Client: My target is a PqqD family peptide modification chaperone from an unclassified Sphingomonas: MVLGPDSCISRNGDILHSAIGDETVMMSVAAGEFYDLDPVAGRIWQLLEVPGTVAQLRDRLCAEFEVDPATCEADVLLFLGELQALDLVRVVAS

My starting design is an 85-residue minibinder: SIDVAEFLEKYEDVWDALGRPEPPESELSPEEKAERDRFRAEFRSARTVEELRAFVEEEERKGNPDIATYIWRAWAFVKVLEQLQ

Folding the sequences together gives this model.
């Protein structure tokens, strides 16, 4: 499914995750895979503790980091698209 | 009911891929290689999550910078295994 600014995203609740230092480690038991998120990617994962739209995530990240909104939105869309392809997040109805 | 030894063996390749870069083998001193090999052997000998955690906590307390990457990776496995218990 193609993601846009209004897409509402939630975590796949079956994914194990933990913070280690300033990084986040995730594991999909179903896929048998581990994933390592750097601090910025880990922050996106933290914000998804509660489902949110791409636009909401963009706005929170722009407030926390010095990036322009269009670049931030593009990076969030790309990243969430990758997580969706791995079934780490899902699009939900708002 | 996860068998710790089986888990560590199954995910051995993932261990080496978890995202903290290591210096190439050719850049390690003999002492650094010995510490890496000792850490790996002791970590893989554990039979319970409690043994793994205790080992990693002790290594962290020693504070050897030559194995800091391996300590970080070991915590990843400890944290995941604790959630699977």
């Amino acid at each position: 499914m193609v993601l846009g600014p209004d897409s509402c995203i939630s975590r796949n609740g079956d994914i194990l995750h933990s913070a280690i230092g300033d990084e986040t480690v995730m594991m999909s038991v179903a896929a048998g895979e581990f994933y390592d998120l750097d601090p910025v990617a880990g922050r996106i994962w933290q914000l998804l503790e509660v489902p949110g739209t791409v636009a909401q995530l963009r706005d929170r990240l722009c407030a926390e980091f010095e990036v322009d909104p269009a670049t931030c939105e593009a990076d969030v869309l790309l990243f969430l698209g990758e997580l969706q392809a791995l079934d780490l997040v899902r699009v939900v109805a708002s | 009911s996860i068998d710790v030894a089986e888990f560590l063996e199954k995910y051995e390749d993932v261990w080496d891929a978890l995202g903290r870069p290591e210096p190439p083998e050719s850049e390690l001193s003999p002492e650094e290689k010995a510490e890496r090999d000792r850490f790996r052997a002791e970590f893989r000998s554990a039979r319970t999550v409690e043994e793994l955690r205790a080992f990693v906590e002790e290594e962290e307390r020693k504070g050897n910078p030559d194995i800091a990457t391996y300590i970080w990776r070991a915590w990843a496995f400890v944290k995941v295994l604790e959630q699977l218990q």

How does it sit?

Consultant: It lies across the target's strands. Binder Phe7, Tyr11 and Val14 in helix 1, loop residue Leu18, and Phe77 and Val80 in helix 4 gather around target Phe34. Helix 4 also covers target Leu16, Ile20 and Val25. Nothing here is measured in a lab: the structures are predicted, and each outcome is a computed judgment of the interface.

Client: The first trial shortens binder Leu84, which rests against target Leu16 from helix 4. Does L84V leave binding unchanged?

Consultant: No, predicted binding goes down sharply, and the variant has no reliable placement. Valine may be too short to cover target Leu16, and it suits helices less well.

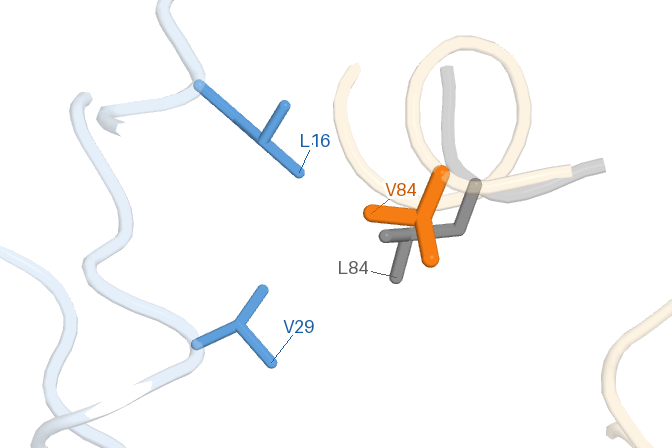
L84V overlaid on the earlier pose, with the old side chain in gray, the new in orange, and target Leu16 and Val29 in blue. In every panel, a dashed line is a polar contact in that particular model; the description keeps to bonds found in a majority of the models.

Client: Binder Arg20, in a loop, forms a salt bridge with target Glu23. True or false: R20F changes binding very little.

Consultant: False; predicted binding deteriorates greatly, leaving the docking uncertain. Phenylalanine cannot pair with a charge and probably fits this acidic neighborhood poorly.

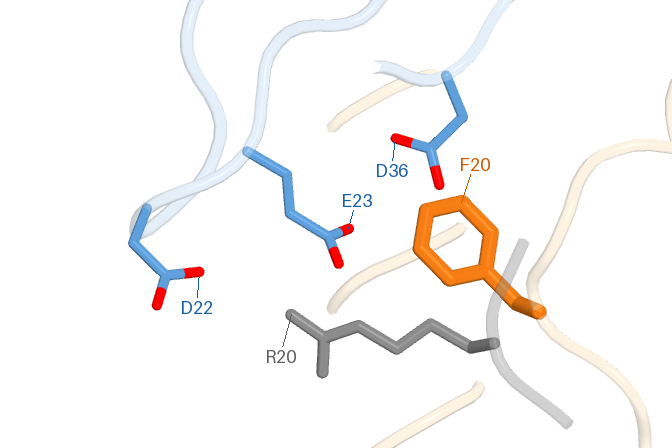
R20F overlaid on the earlier pose, near target Asp22, Glu23 and Asp36.

Client: Binder Trp72, in helix 4, lies against target Ile20, Glu23, Val25 and Asp36. Does the W72M variant hold on as well as before?

Consultant: No, it is expected to hold on far less well, and no dependable arrangement emerges. A slender methionine presumably cannot replace a broad ring spanning greasy and polar neighbors.

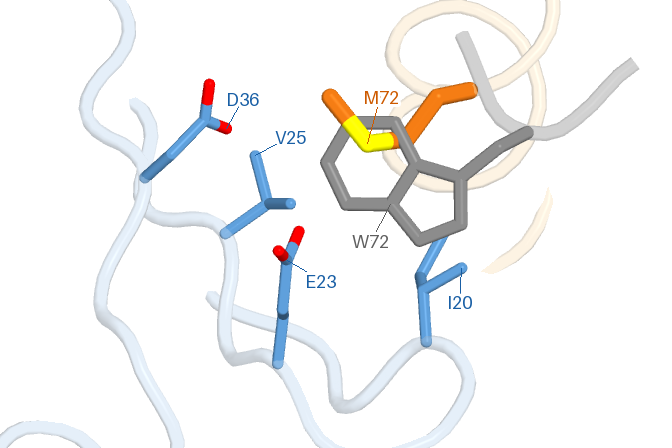
W72M beside target Ile20, Glu23, Val25 and Asp36.

Client: Binder Phe7 touches target Met27 and Phe34. Does the F7A variant hold on more tightly?

Consultant: Seemingly not; its modelled grip loosens greatly, and its position becomes unclear. Removing the ring likely leaves a hollow in the hydrophobic cluster.

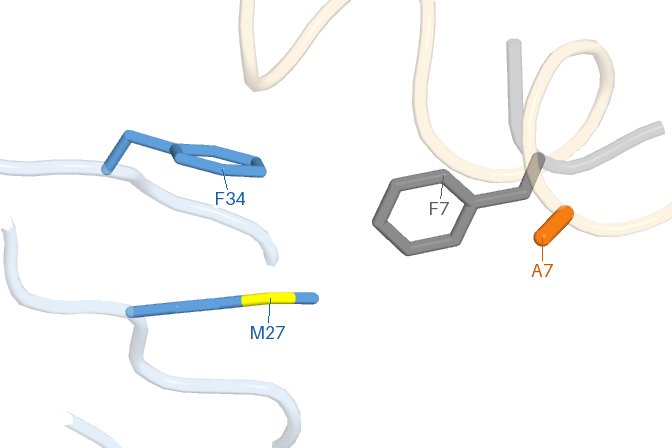
F7A beside target Met27 and Phe34.

Client: In helix 4, binder Lys79 meets target Ser18 and Ile20, while binder Gln83 touches target Leu16 and hydrogen-bonds to the His17 backbone. Does K79R+Q83R weaken or strengthen binding?

Consultant: It weakens predicted binding severely, with no trustworthy pose. The bulkier arginines may disrupt the packing or that hydrogen bond, but neither edit can be blamed alone.

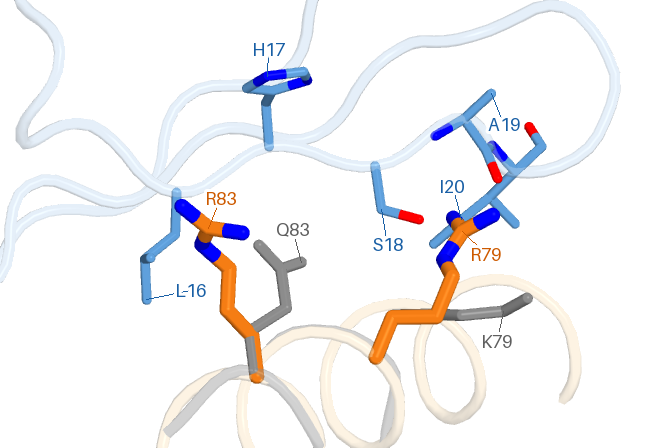
K79R+Q83R overlaid on the earlier pose, with target Leu16, His17, Ser18, Ala19 and Ile20.

Client: Binder Val14 touches target Phe34. Up, down, or flat: binding after V14Y?

Consultant: Far up in the prediction, so this becomes the current lead. Binder Tyr14 reaches target Glu33 as well as Phe34. Binder Leu18 gains target Asp36, binder Trp72 hydrogen-bonds to target Glu23 but leaves Val25, and binder Phe7 leaves target Met27. Fuller engagement of the strand, with these adjustments, may explain the gain.

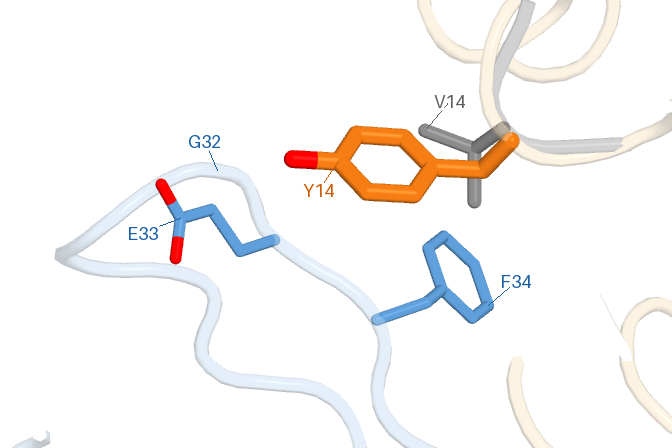
V14Y beside target Gly32, Glu33 and Phe34.

Client: Binder Tyr14 now covers target Glu33 and Phe34, and binder Lys79 touches target Ser18. Does Y14I+K79I leave binding unchanged?

Consultant: No, computed binding falls far below the current lead's, with no settled placement. Branched, nonpolar isoleucines may suit these partly polar sites poorly, though their effects cannot be separated.

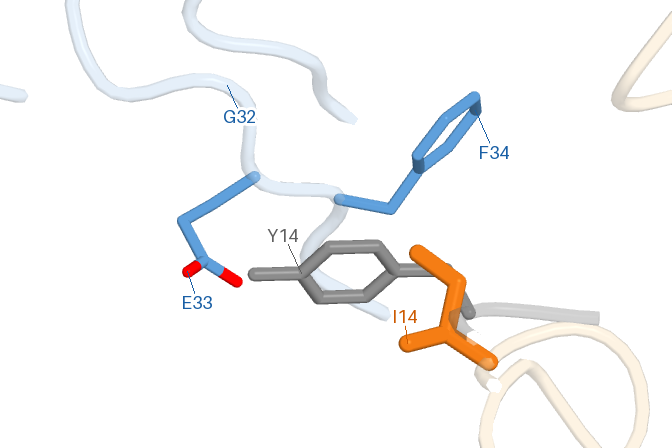
Y14I beside target Gly32, Glu33 and Phe34.

Client: Binder Arg73, in helix 4, has no lasting contact with the target. True or false: R73K changes binding very little.

Consultant: False; predicted binding deteriorates. The lysine makes no consistent contact either, and binder Leu18 loses target Asp36. The contacts offer no direct explanation.

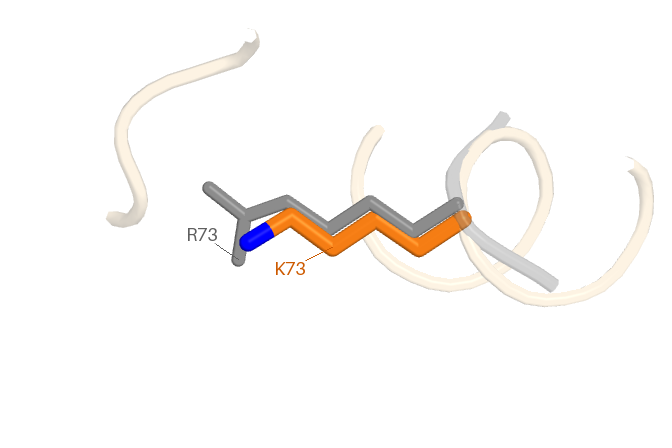
R73K, with no target residue close enough to be drawn.

Client: Binder Gln83 lies against target Leu16 and bonds to the His17 backbone. Does the Q83A variant hold on as well as the current lead?

Consultant: No, its predicted hold is much weaker. Alanine only grazes target Leu16, and binder Leu18 loses target Asp36. Giving up the hydrogen bond and most of the side chain is the likely cost.

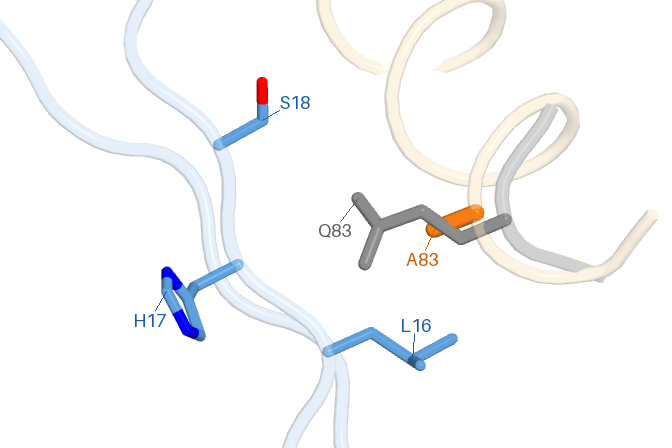
Q83A beside target Leu16, His17 and Ser18.

Client: Binder Gly19, in the loop, just brushes target Asp36. Does the G19Y variant hold on more tightly?

Consultant: Seemingly not; its computed grip loosens greatly. The tyrosine meets target Phe34 and Tyr35, while binder Ile2 and Tyr14 gain target Val29 and Met27, respectively. However, binder Tyr11 loses target Met27, Gly32 and Phe34. The added ring appears to shift the binder, and new contacts need not repay those lost.

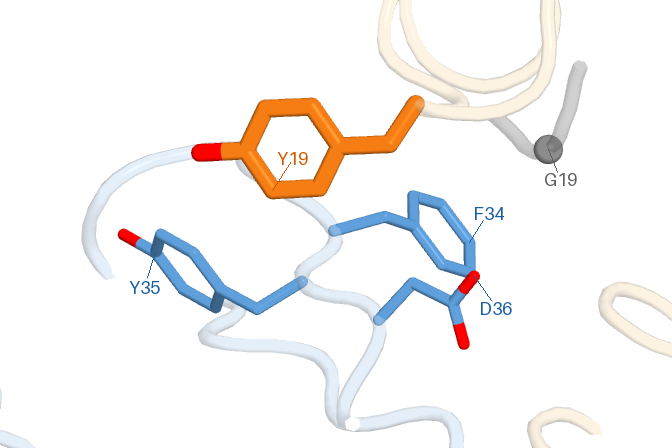
G19Y with the old binder overlaid on the new pose, near target Phe34, Tyr35 and Asp36.

Client: Binder Phe77 presses against target Phe34. Does F77S weaken or strengthen binding?

Consultant: It greatly weakens modelled binding. Serine keeps no regular target contact, and binder Trp72 loses its hydrogen bond to target Glu23. A small polar group probably leaves the target's ring poorly covered.

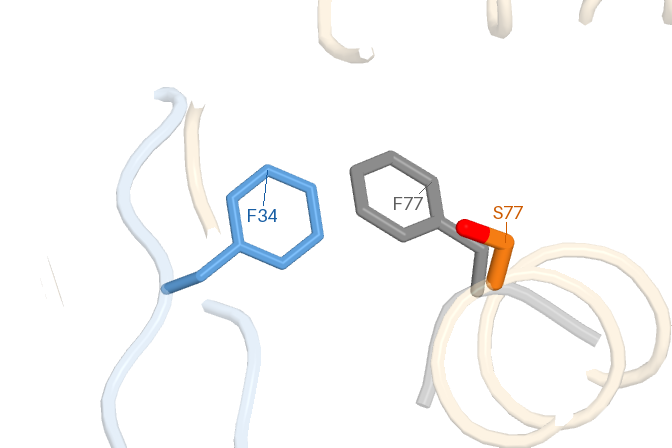
F77S beside target Phe34.

Client: Binder Tyr11 touches target Met27, Gly32 and Phe34, and binder Gln83 engages target Leu16 and His17. Up, down, or flat: binding after Y11F+Q83I?

Consultant: Far down by prediction, without a credible docked arrangement. Both edits remove hydrogen-bonding groups. Losing the bond to target His17 is a plausible cause, but the missing tyrosine hydroxyl could also matter.

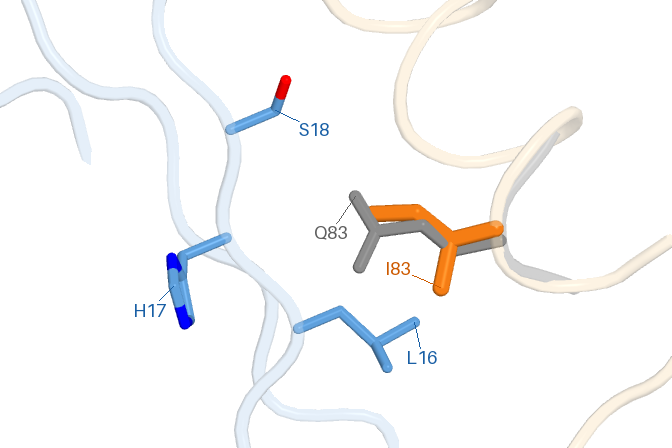
Q83I beside target Leu16, His17 and Ser18.

Client: This trial changes only binder Tyr11, the ring against target Met27, Gly32 and Phe34. Does Y11T leave binding unchanged?

Consultant: No, expected binding drops steeply, and the binder cannot be placed with confidence. Threonine is probably too short to span that patch.

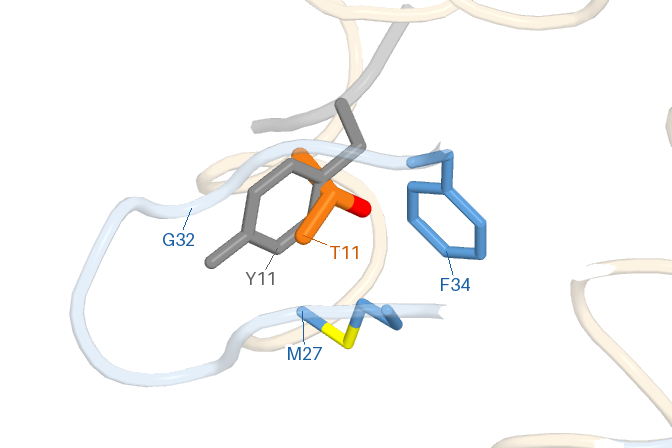
Y11T beside target Met27, Gly32 and Phe34.

Client: Binder Leu18 touches target Phe34 and Asp36, and binder Ala76, in helix 4, sits against target Val25. True or false: L18H+A76L changes binding very little.

Consultant: False; computed binding deteriorates badly, and the pose is unresolved. Histidine may pack less well against the target's ring, or leucine may crowd a space sized for alanine. The trial cannot tell these apart.

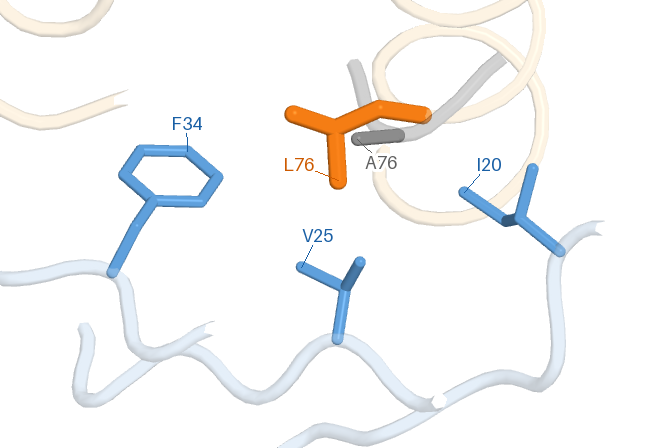
A76L beside target Ile20, Val25 and Phe34.

Client: Take binder Leu18 alone, against target Phe34 and Asp36. Does the L18R variant hold on as well as before?

Consultant: No, it is predicted to hold on less well. Arginine instead meets target Phe79 and forms a salt bridge with target Glu82. Binder Phe7, Trp15 and Asp16 gain target Met27, Phe34 and Tyr35, respectively, but binder Tyr14 leaves target Phe34 and binder Trp72 loses its bond to target Glu23. The new charge pair may draw the binder into a poorer fit.

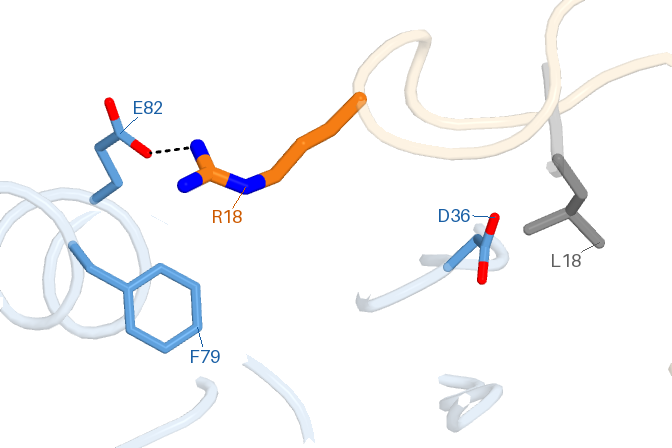
L18R with the old binder overlaid on the new pose, near target Asp36, Phe79 and Glu82.

Client: Back to binder Gln83, which touches target Leu16 and bonds to the His17 backbone. Does the Q83T variant hold on more tightly?

Consultant: Seemingly not; its modelled grip is far looser. Threonine only skims those residues. Binder Tyr14, Arg20 and Val80 gain target Met27, Asp36 and Leu16, respectively, while binder Phe7 loses target Phe34 and binder Tyr11 loses target Met27 and Gly32. Although polar, threonine seems, like alanine, to lack the necessary reach.

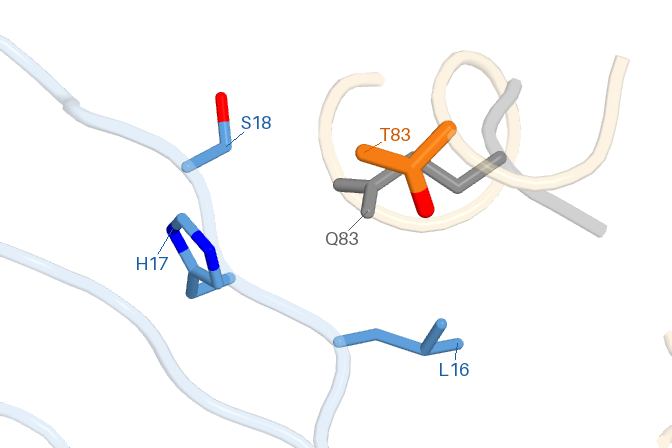
Q83T beside target Leu16, His17 and Ser18.

Client: Binder Phe77 rests on target Phe34 in the current lead. Up, down, or flat: binding after F77G?

Consultant: Predicted binding is far down. Glycine has no stable target contact. Binder Trp15 gains target Phe34 and binder Trp72 regains target Val25, but binder Leu18 loses target Asp36. As with serine, the missing ring is the likely problem, and glycine may also loosen the helix.

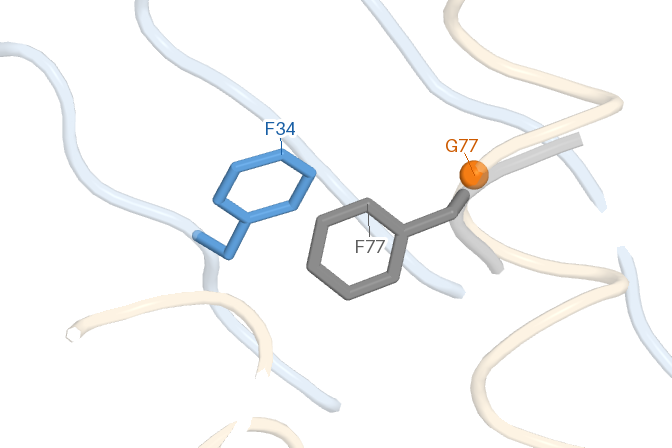
F77G beside target Phe34.

Client: Binder Tyr14 lies against target Glu33 and Phe34. Does Y14D weaken or strengthen binding?

Consultant: It strengthens predicted binding and becomes the current lead. Aspartate still touches target Phe34 and hydrogen-bonds to its backbone, which apparently outweighs the like charge of target Glu33 nearby. Tyrosine and aspartate may each engage this strand better than valine, one through reach and the other through bonding.

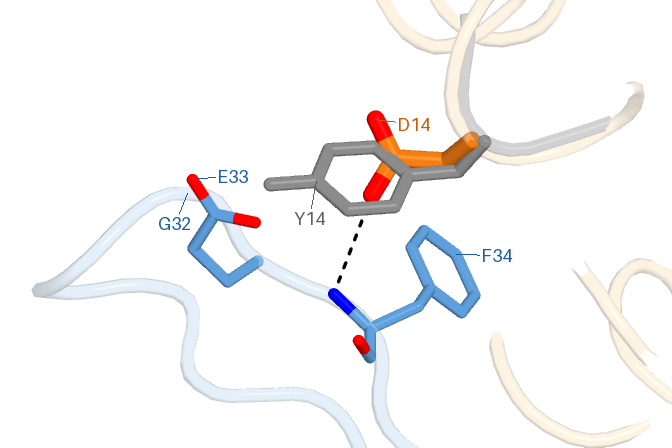
Y14D beside target Gly32, Glu33 and Phe34.

Client: Binder Ala17, in helix 1, has no persistent target contact, while binder Val80 touches target Met27 and Phe34. Does A17K+V80I leave binding unchanged?

Consultant: No, predicted binding goes up, making this the current lead. Binder Ile80 keeps those contacts and adds target Leu16 and Val25. Binder Lys17 finds no regular partner, and binder Arg20 loses its salt bridge to target Glu23. Fuller hydrophobic packing is a plausible reason, but neither edit is tested alone.

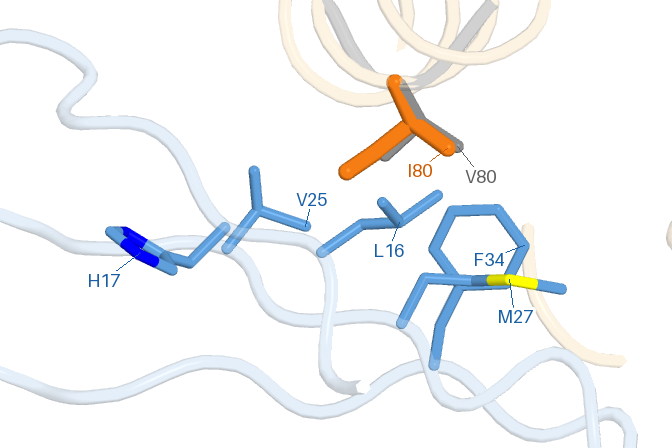
V80I beside target Leu16, His17, Val25, Met27 and Phe34.

Client: Which design is best overall?

Consultant: The one carrying V14D+A17K+V80I, with a confidently modelled interface and predicted binding far better than at the start: SIDVAEFLEKYEDDWDKLGRPEPPESELSPEEKAERDRFRAEFRSARTVEELRAFVEEEERKGNPDIATYIWRAWAFVKILEQLQ

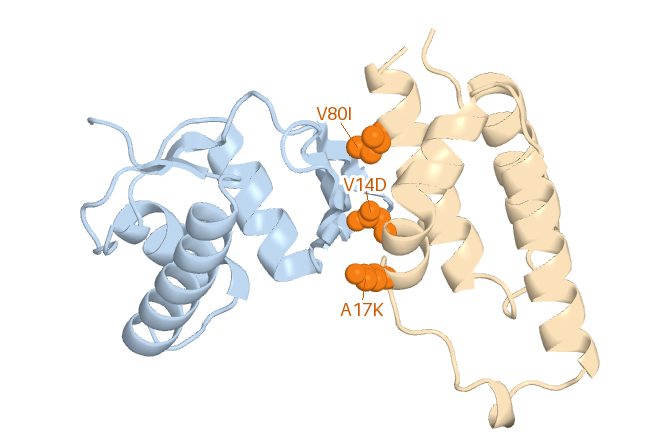
The final complex, with the target in pale blue, the binder in pale orange, and side chains that differ from the start as orange spheres.

Client: What does this target want from a binder?

Consultant: The predictions favor a hydrophobic enclosure around target Phe34, with aromatic rings at binder positions 7, 11 and 77 and leucine at 18. Along helix 4, they favor broad Trp72 over target Ile20 and Leu84 against target Leu16. Binder Ile80 fills the space between the target's hydrophobic side chains, though its support comes only together with Lys17. Binder Trp75, Ala76 and Lys79 complete the surface, but their individual importance is untested.

They also favor polar side chains that reach the target's backbone: binder Asp14 to target Phe34, and binder Gln83 to target His17. They argue against shrinking the tested rings, shortening binder Gln83 or Leu84, or putting arginine at 18 or aromatics at 19 and 20 in the binder's loop. Even a conservative swap without direct contact, as at binder Arg73, can cost predicted binding.